# Nanobody designs against a ribosome hibernation promoting factor

The target was the ribosome hibernation promoting factor from Kiritimatiellota.

Target sequence: MQVHITGRHVEISDGIREHIYGKVERTLIDFPRVEDVRIILELQKLVHTAEVLVQGKKIHVEGKASSENMYTSIDDALTKAESQLRKQHQKVQDIHHHPAS

Starting nanobody, numbered sequentially along the chain: QVQLQESGGGLVQAGGSLRLSCAASGQTFSISGMGWFRQAPGKEREFVALIYRSITATYYADSVQGRFTISRDNAETTVYLQMNSLKPEDTAVYYCAAADDSGPPGRNNMDYWGQGTQVTVSS

All structures and binding outcomes here come from computation, not measurement.

## The binder's loops along the target helix

The first design changed the binder's Ser102 to Thr and Gly106 to Arg, both in CDR3, where they had grazed target Arg26 and Glu18, respectively. These changes were predicted to decrease affinity sharply. The complex could not be modelled reliably. Arginine might have paired with target Glu18, but the loop may have needed glycine's flexibility.

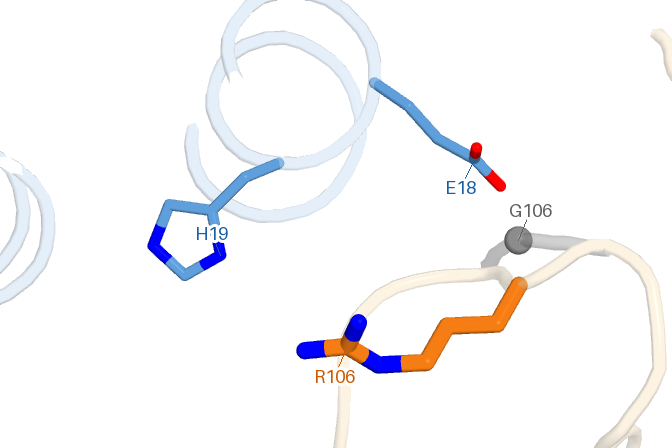
Gly106 to Arg near target Glu18 and His19, with the old side chain gray, the new one orange and target residues blue. The close-ups each come from a single predicted structure, whose polar contacts are dashed; a bond that most other predictions lack is treated as absent in the text.

The starting sequence remained the working design and next received Tyr52 to Gln and Arg53 to His in CDR2, plus Pro104 to Thr in CDR3. Tyr52 had rested against target Tyr21 and Glu25, Arg53 against Ile29, and Pro104 against Gly22 and Lys23. The predicted effect on affinity was strongly detrimental. No dependable binding mode emerged, perhaps because several contacts along the helix were disturbed at once.

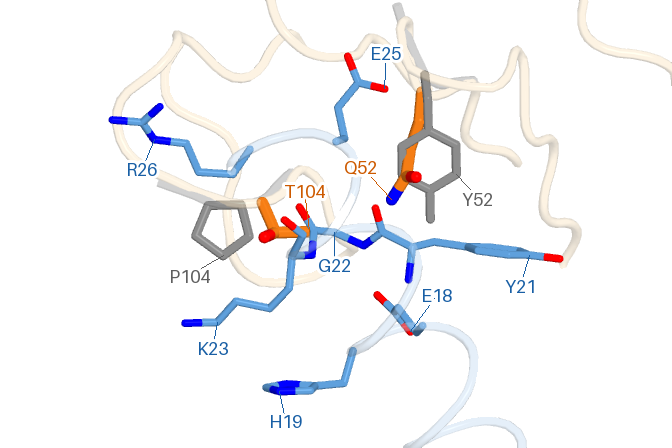
Tyr52 to Gln and Pro104 to Thr, overlaid on the earlier pose near target Tyr21, Gly22, Lys23 and Glu25.

Another design combined Tyr52 to Glu, Ser54 to Gly and Ser102 to Tyr. Ser54, in CDR2, had hydrogen bonded to target Glu25 and the Met1 backbone, while the other two lay along the helix. Against the working design, the computed outcome was very negative for binding. The binder's placement was uncertain. Glutamate at 52 could have been repelled by target Glu25.

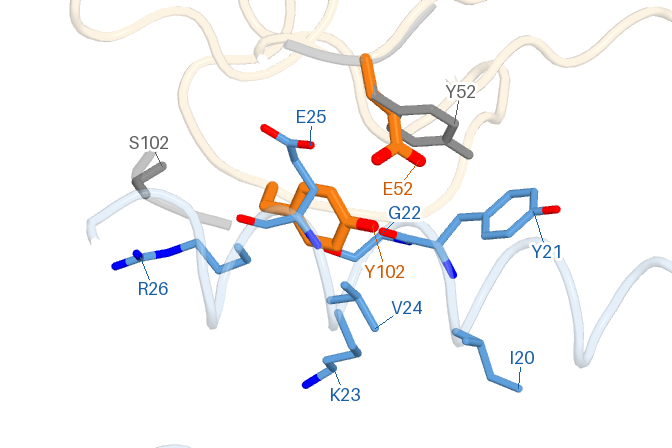
Tyr52 to Glu and Ser102 to Tyr, overlaid on the earlier pose near target Tyr21, Glu25 and Arg26.

Tyr52 to Ser was then paired with Tyr59 to Arg, replacing the CDR2 rings that met target Tyr21 and Glu25, and Glu18, respectively. The pair was predicted to reduce affinity greatly. With no trustworthy model, one could only infer that serine left too little surface against target Tyr21.

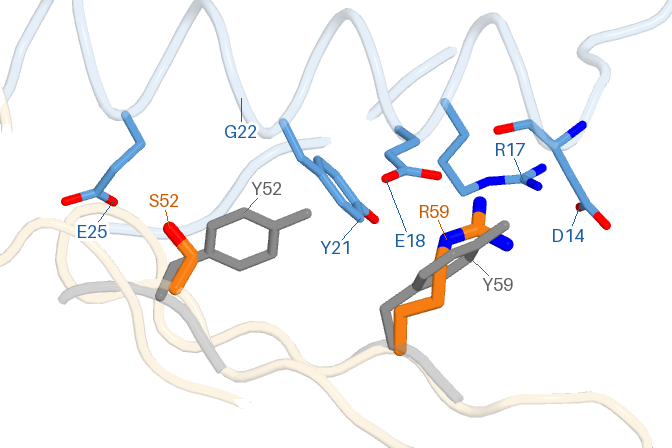
Tyr59 to Arg and Tyr52 to Ser, overlaid on the earlier pose near target Glu18, Tyr21 and Glu25.

## CDR3 between target Glu18 and Ile29

Asp101 to Gly, Ser102 to Thr and Arg107 to Tyr came together. Asp101 had made a backbone hydrogen bond to target Arg26, which Ser102 brushed, and Arg107 had formed a salt bridge and backbone hydrogen bond with Glu18. The expected effect on affinity was severely detrimental. The prediction settled on no clear arrangement. Tyrosine could not replace arginine's charge, a plausible contributor.

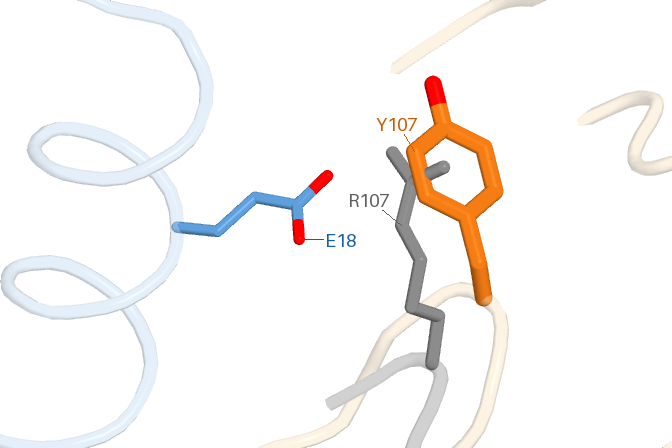
Arg107 to Tyr beside target Glu18.

Arg53 to Gly and Pro105 to Arg altered a CDR2 contact with target Ile29 and a CDR3 contact with Gly22 and Glu25. Computed binding fell far below that of the working design. The geometry was unresolved, but glycine offered target Ile29 no side chain, and losing proline may have loosened CDR3.

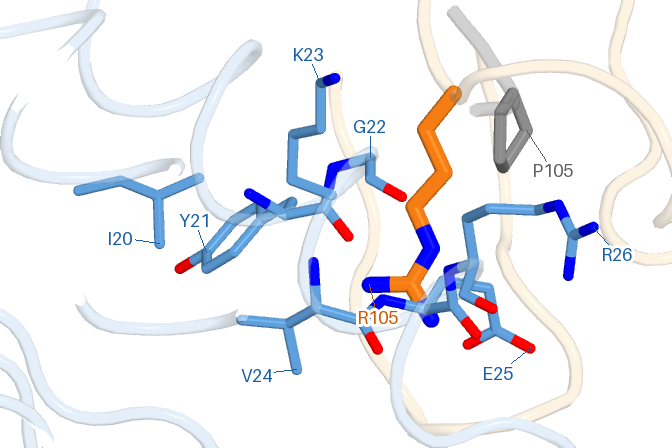
Pro105 to Arg, overlaid on the earlier pose near target Gly22 and Glu25.

The next design carried Tyr59 to Gly, Asp101 to Val and Ser102 to Asn. Tyr59 had leaned on target Glu18, while the other two lay by Arg26. Together the mutations were predicted to increase affinity, and this became the working design. Val101 met target Ile29, Asn102 took over the backbone hydrogen bond to Arg26, and Gly59 made no lasting contact. Pairing two hydrophobic side chains may have helped, although no mutation was tested alone. In this model, the binder's Tyr52 rested only on target Tyr21, and Pro104 lay against Gly22 and Arg26.

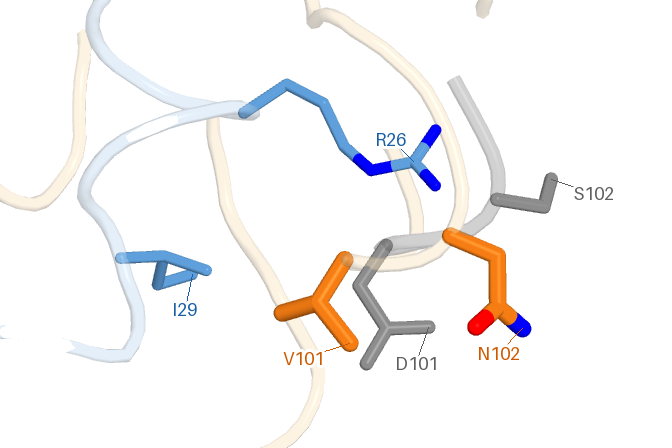
Asp101 to Val and Ser102 to Asn beside target Arg26 and Ile29.

## CDR2 and its neighbors around target Met1 and Tyr21

On that background, Tyr52 to Lys, Ser54 to Tyr and Pro104 to Asn replaced the residues facing target Tyr21, Met1 and Glu25, and Gly22 and Arg26, respectively. The predicted effect on affinity was heavily detrimental. No credible complex was obtained. Lysine's charge might have suited target Glu25, but it lacked a ring to lay against Tyr21.

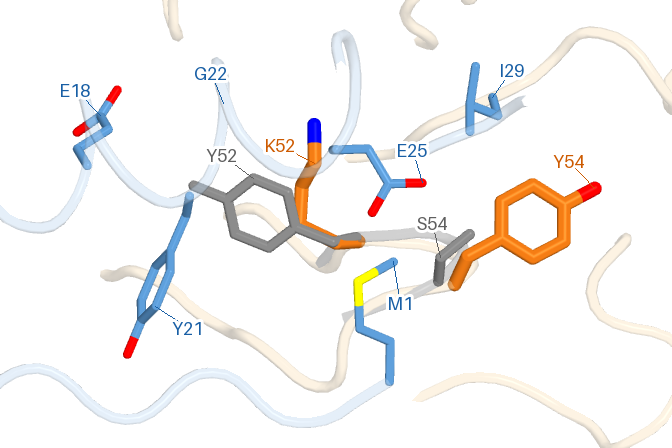
Ser54 to Tyr and Tyr52 to Lys, overlaid on the earlier pose near target Met1, Tyr21 and Glu25.

Tyr52 to Trp and Asn102 to Ala changed the ring against target Tyr21 and the residue hydrogen bonded to Arg26. Relative to the working design, the computed outcome was strongly negative. Trp52 spread across target Glu18, Tyr21 and Gly22. Ala102 only skimmed Arg26, although the binder's Val101 and Gly103 gained backbone hydrogen bonds to it. Pro104 lost target Gly22 and Pro105 lost Glu25, suggesting that the larger ring displaced CDR3.

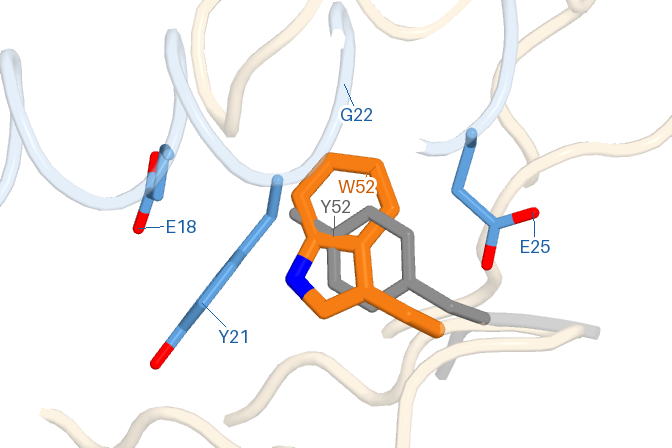
Tyr52 to Trp among target Glu18, Tyr21, Gly22 and Glu25.

Thr56 to Pro in CDR2 accompanied Gly103 to Ser in CDR3. Thr56 had bonded backbone to backbone with target Met1, and Gly103 had been marginally in contact with Arg26. The changes were predicted to decrease affinity. Pro56 merely brushed target Met1 and Gln2, while Ser103 stayed peripheral. Proline has no backbone NH and restricts the chain's shape, which probably explained the lost bond.

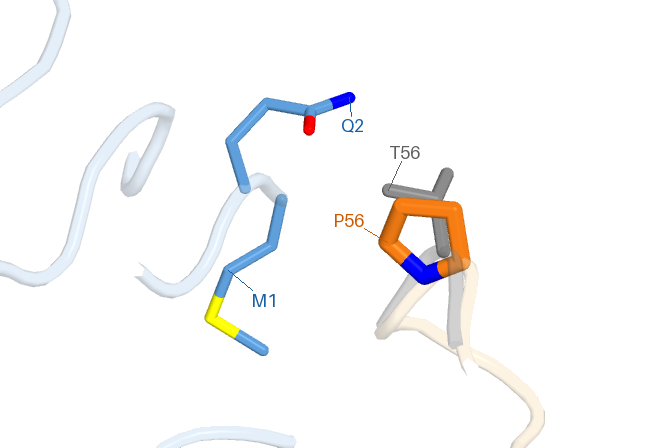
Thr56 to Pro beside target Met1 and Gln2.

Ser32 to Ala in CDR1 was combined with Tyr52 to Glu and Ser54 to Thr. Ser32 had lightly touched target Glu25 and Ile29, Tyr52 had met Tyr21, and Ser54 had bonded to Met1 and Glu25. The expected effect on affinity was markedly detrimental. The model was inconclusive. Threonine kept a hydroxyl, leaving the loss of the ring at 52 as the likelier cause.

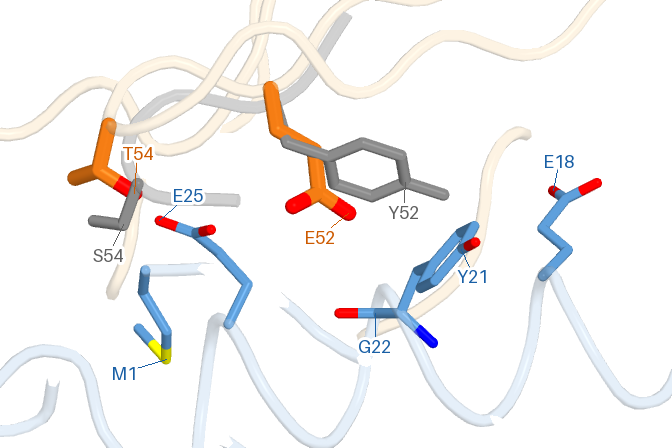
Tyr52 to Glu and Ser54 to Thr, overlaid on the earlier pose near target Met1, Tyr21 and Glu25.

Ala57 to Phe enlarged a CDR2 residue lying against target Tyr21, while Val101 to Asp restored the original residue where valine had met Ile29. Computed binding was far poorer than for the working design. No reliable orientation was found. Because the starting design had accommodated Asp101, crowding by phenylalanine seemed the stronger explanation.

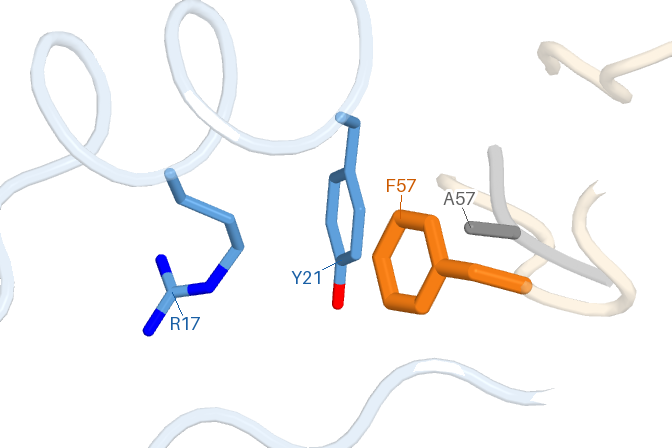
Ala57 to Phe near target Arg17 and Tyr21.

## Binder position 54 and the CDR3 tip

Ser54 to Arg and Pro105 to Leu changed a residue bonded to target Met1 and Glu25 and one resting on Gly22 and Glu25. They were predicted to leave affinity about the same, and the working design was retained. Arg54 kept the backbone bonds, contacted target Met1 and Pro32, and hydrogen bonded to the backbones of Leu28, Phe31, Pro32 and Val34. The binder's Arg53 also gained a backbone bond to Glu25. However, Leu105 lost target Glu25 and Pro104 lost Gly22, so gains in CDR2 may have been offset in CDR3.

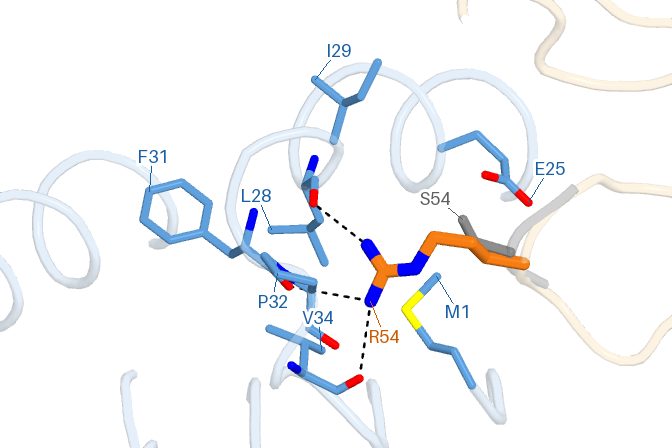
Ser54 to Arg with target Met1, Glu25, Leu28, Phe31, Pro32 and Val34.

Ser54 to Asn was paired with Gly103 to Ser, at positions that had bonded to target Met1 and Glu25 and grazed Arg26, respectively. Essentially no effect on affinity was expected from the model, and neither was kept. Asn54 preserved serine's hydrogen bonds and settled against target Glu25, while Ser103 again hardly met Arg26. This apparent tolerance of Ser103 pointed to Thr56 to Pro as the cause of the earlier decline.

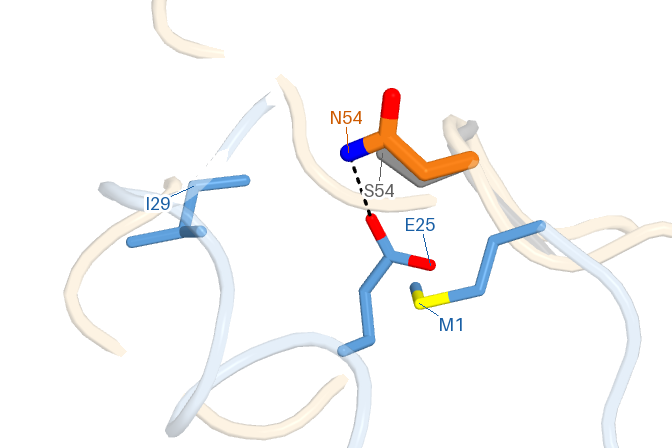
Ser54 to Asn near target Met1, Glu25 and Ile29.

Another design introduced Phe29 to Ser in CDR1, Val101 to Pro and Pro104 to Tyr. The binder's Phe29 had made no consistent contact, Val101 had met target Ile29, and Pro104 had covered Gly22 and Arg26. The computed outcome against the working design was very negative for binding. Ser29 remained unengaged, Pro101 left target Ile29 and only grazed Arg26, and Tyr104 lay on Gly22 and Lys23. Losing the hydrophobic contact may have mattered, as may altered loop shapes.

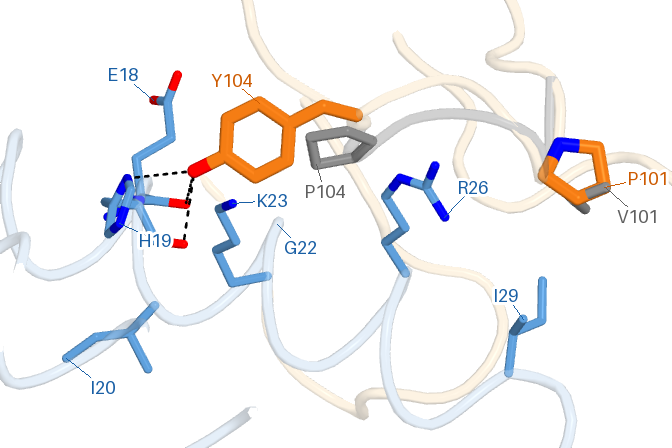
Pro104 to Tyr and Val101 to Pro near target Gly22, Lys23, Arg26 and Ile29.

Tyr52 to Asp and Ser54 to Thr revisited the contact with target Tyr21 and the bonds to Met1 and Glu25. These changes were predicted to lower affinity drastically. The binder could not be placed with confidence. Aspartate removed the ring and brought negative charge near target Glu25, either of which could have hurt.

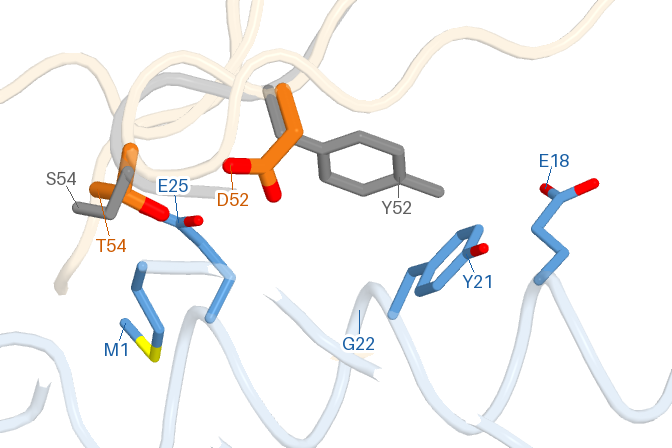
Ser54 to Thr and Tyr52 to Asp, overlaid on the earlier pose near target Met1, Tyr21 and Glu25.

Ser54 to Ala and Pro104 to Asp replaced the serine bonded to target Met1 and Glu25 and the proline against Gly22 and Arg26. The predicted effect on affinity was beneficial, and both were carried forward. Asp104 stayed against target Gly22 and formed salt bridges with Lys23 and Arg26. Ala54 gave up the hydroxyl's bond but kept the backbone bonds and touched target Ile29. The binder's Ser32 closed on target Glu25, and Arg53 gained a backbone bond to it. Charge pairing plausibly drove the gain, though the mutations were not separated.

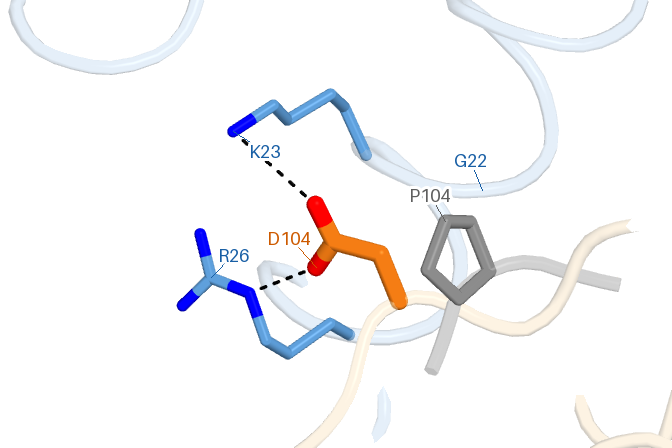
Pro104 to Asp beside target Gly22, Lys23 and Arg26.

## The assembled interface

The best design overall carried Ser54 to Ala, Tyr59 to Gly, Asp101 to Val, Ser102 to Asn and Pro104 to Asp. Its interface was modelled confidently, and it was predicted to bind far better than the starting nanobody.

Final sequence: QVQLQESGGGLVQAGGSLRLSCAASGQTFSISGMGWFRQAPGKEREFVALIYRAITATGYADSVQGRFTISRDNAETTVYLQMNSLKPEDTAVYYCAAADVNGDPGRNNMDYWGQGTQVTVSS

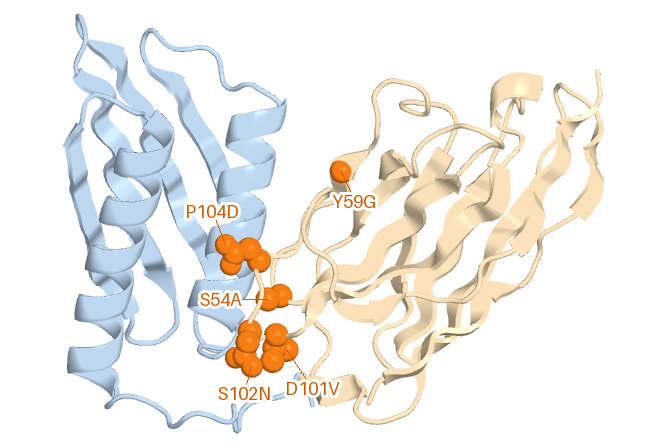
The whole final complex, with the target pale blue, the binder pale orange and side chains that differ from the start as orange spheres.

## What the target wants from a binder

The predictions favored covering the target helix from Glu18 to Ile29 with matching charges: the binder's Arg107 against Glu18, and Asp104 against Lys23 and Arg26. Between these, Pro105 fitted over target Gly22 and Glu25. Target Ile29 suited nonpolar surface, supplied by the binder's Val101, Ala54 and probably the aliphatic stem of Arg53.

Target Tyr21 was cradled by the binder's Tyr52, Ile55 and small Ala57, with Ile55 also reaching Met1 and Val3. The binder's Ala54 and Thr56 bonded backbone to backbone with target Met1, while residues 53 to 55 made backbone bonds to Glu25. This reliance on backbone may explain why position 54 accepted Ser, Ala, Asn and Arg.

The predictions argued most consistently against replacing the binder's Tyr52, since every design that did so fared far worse, even with tryptophan. They also disfavored proline at binder positions 56 and 101, bulk at 57, arginine at 106 and losing Arg53 or Arg107. Every design carried several mutations, so these preferences for individual positions remain inferences.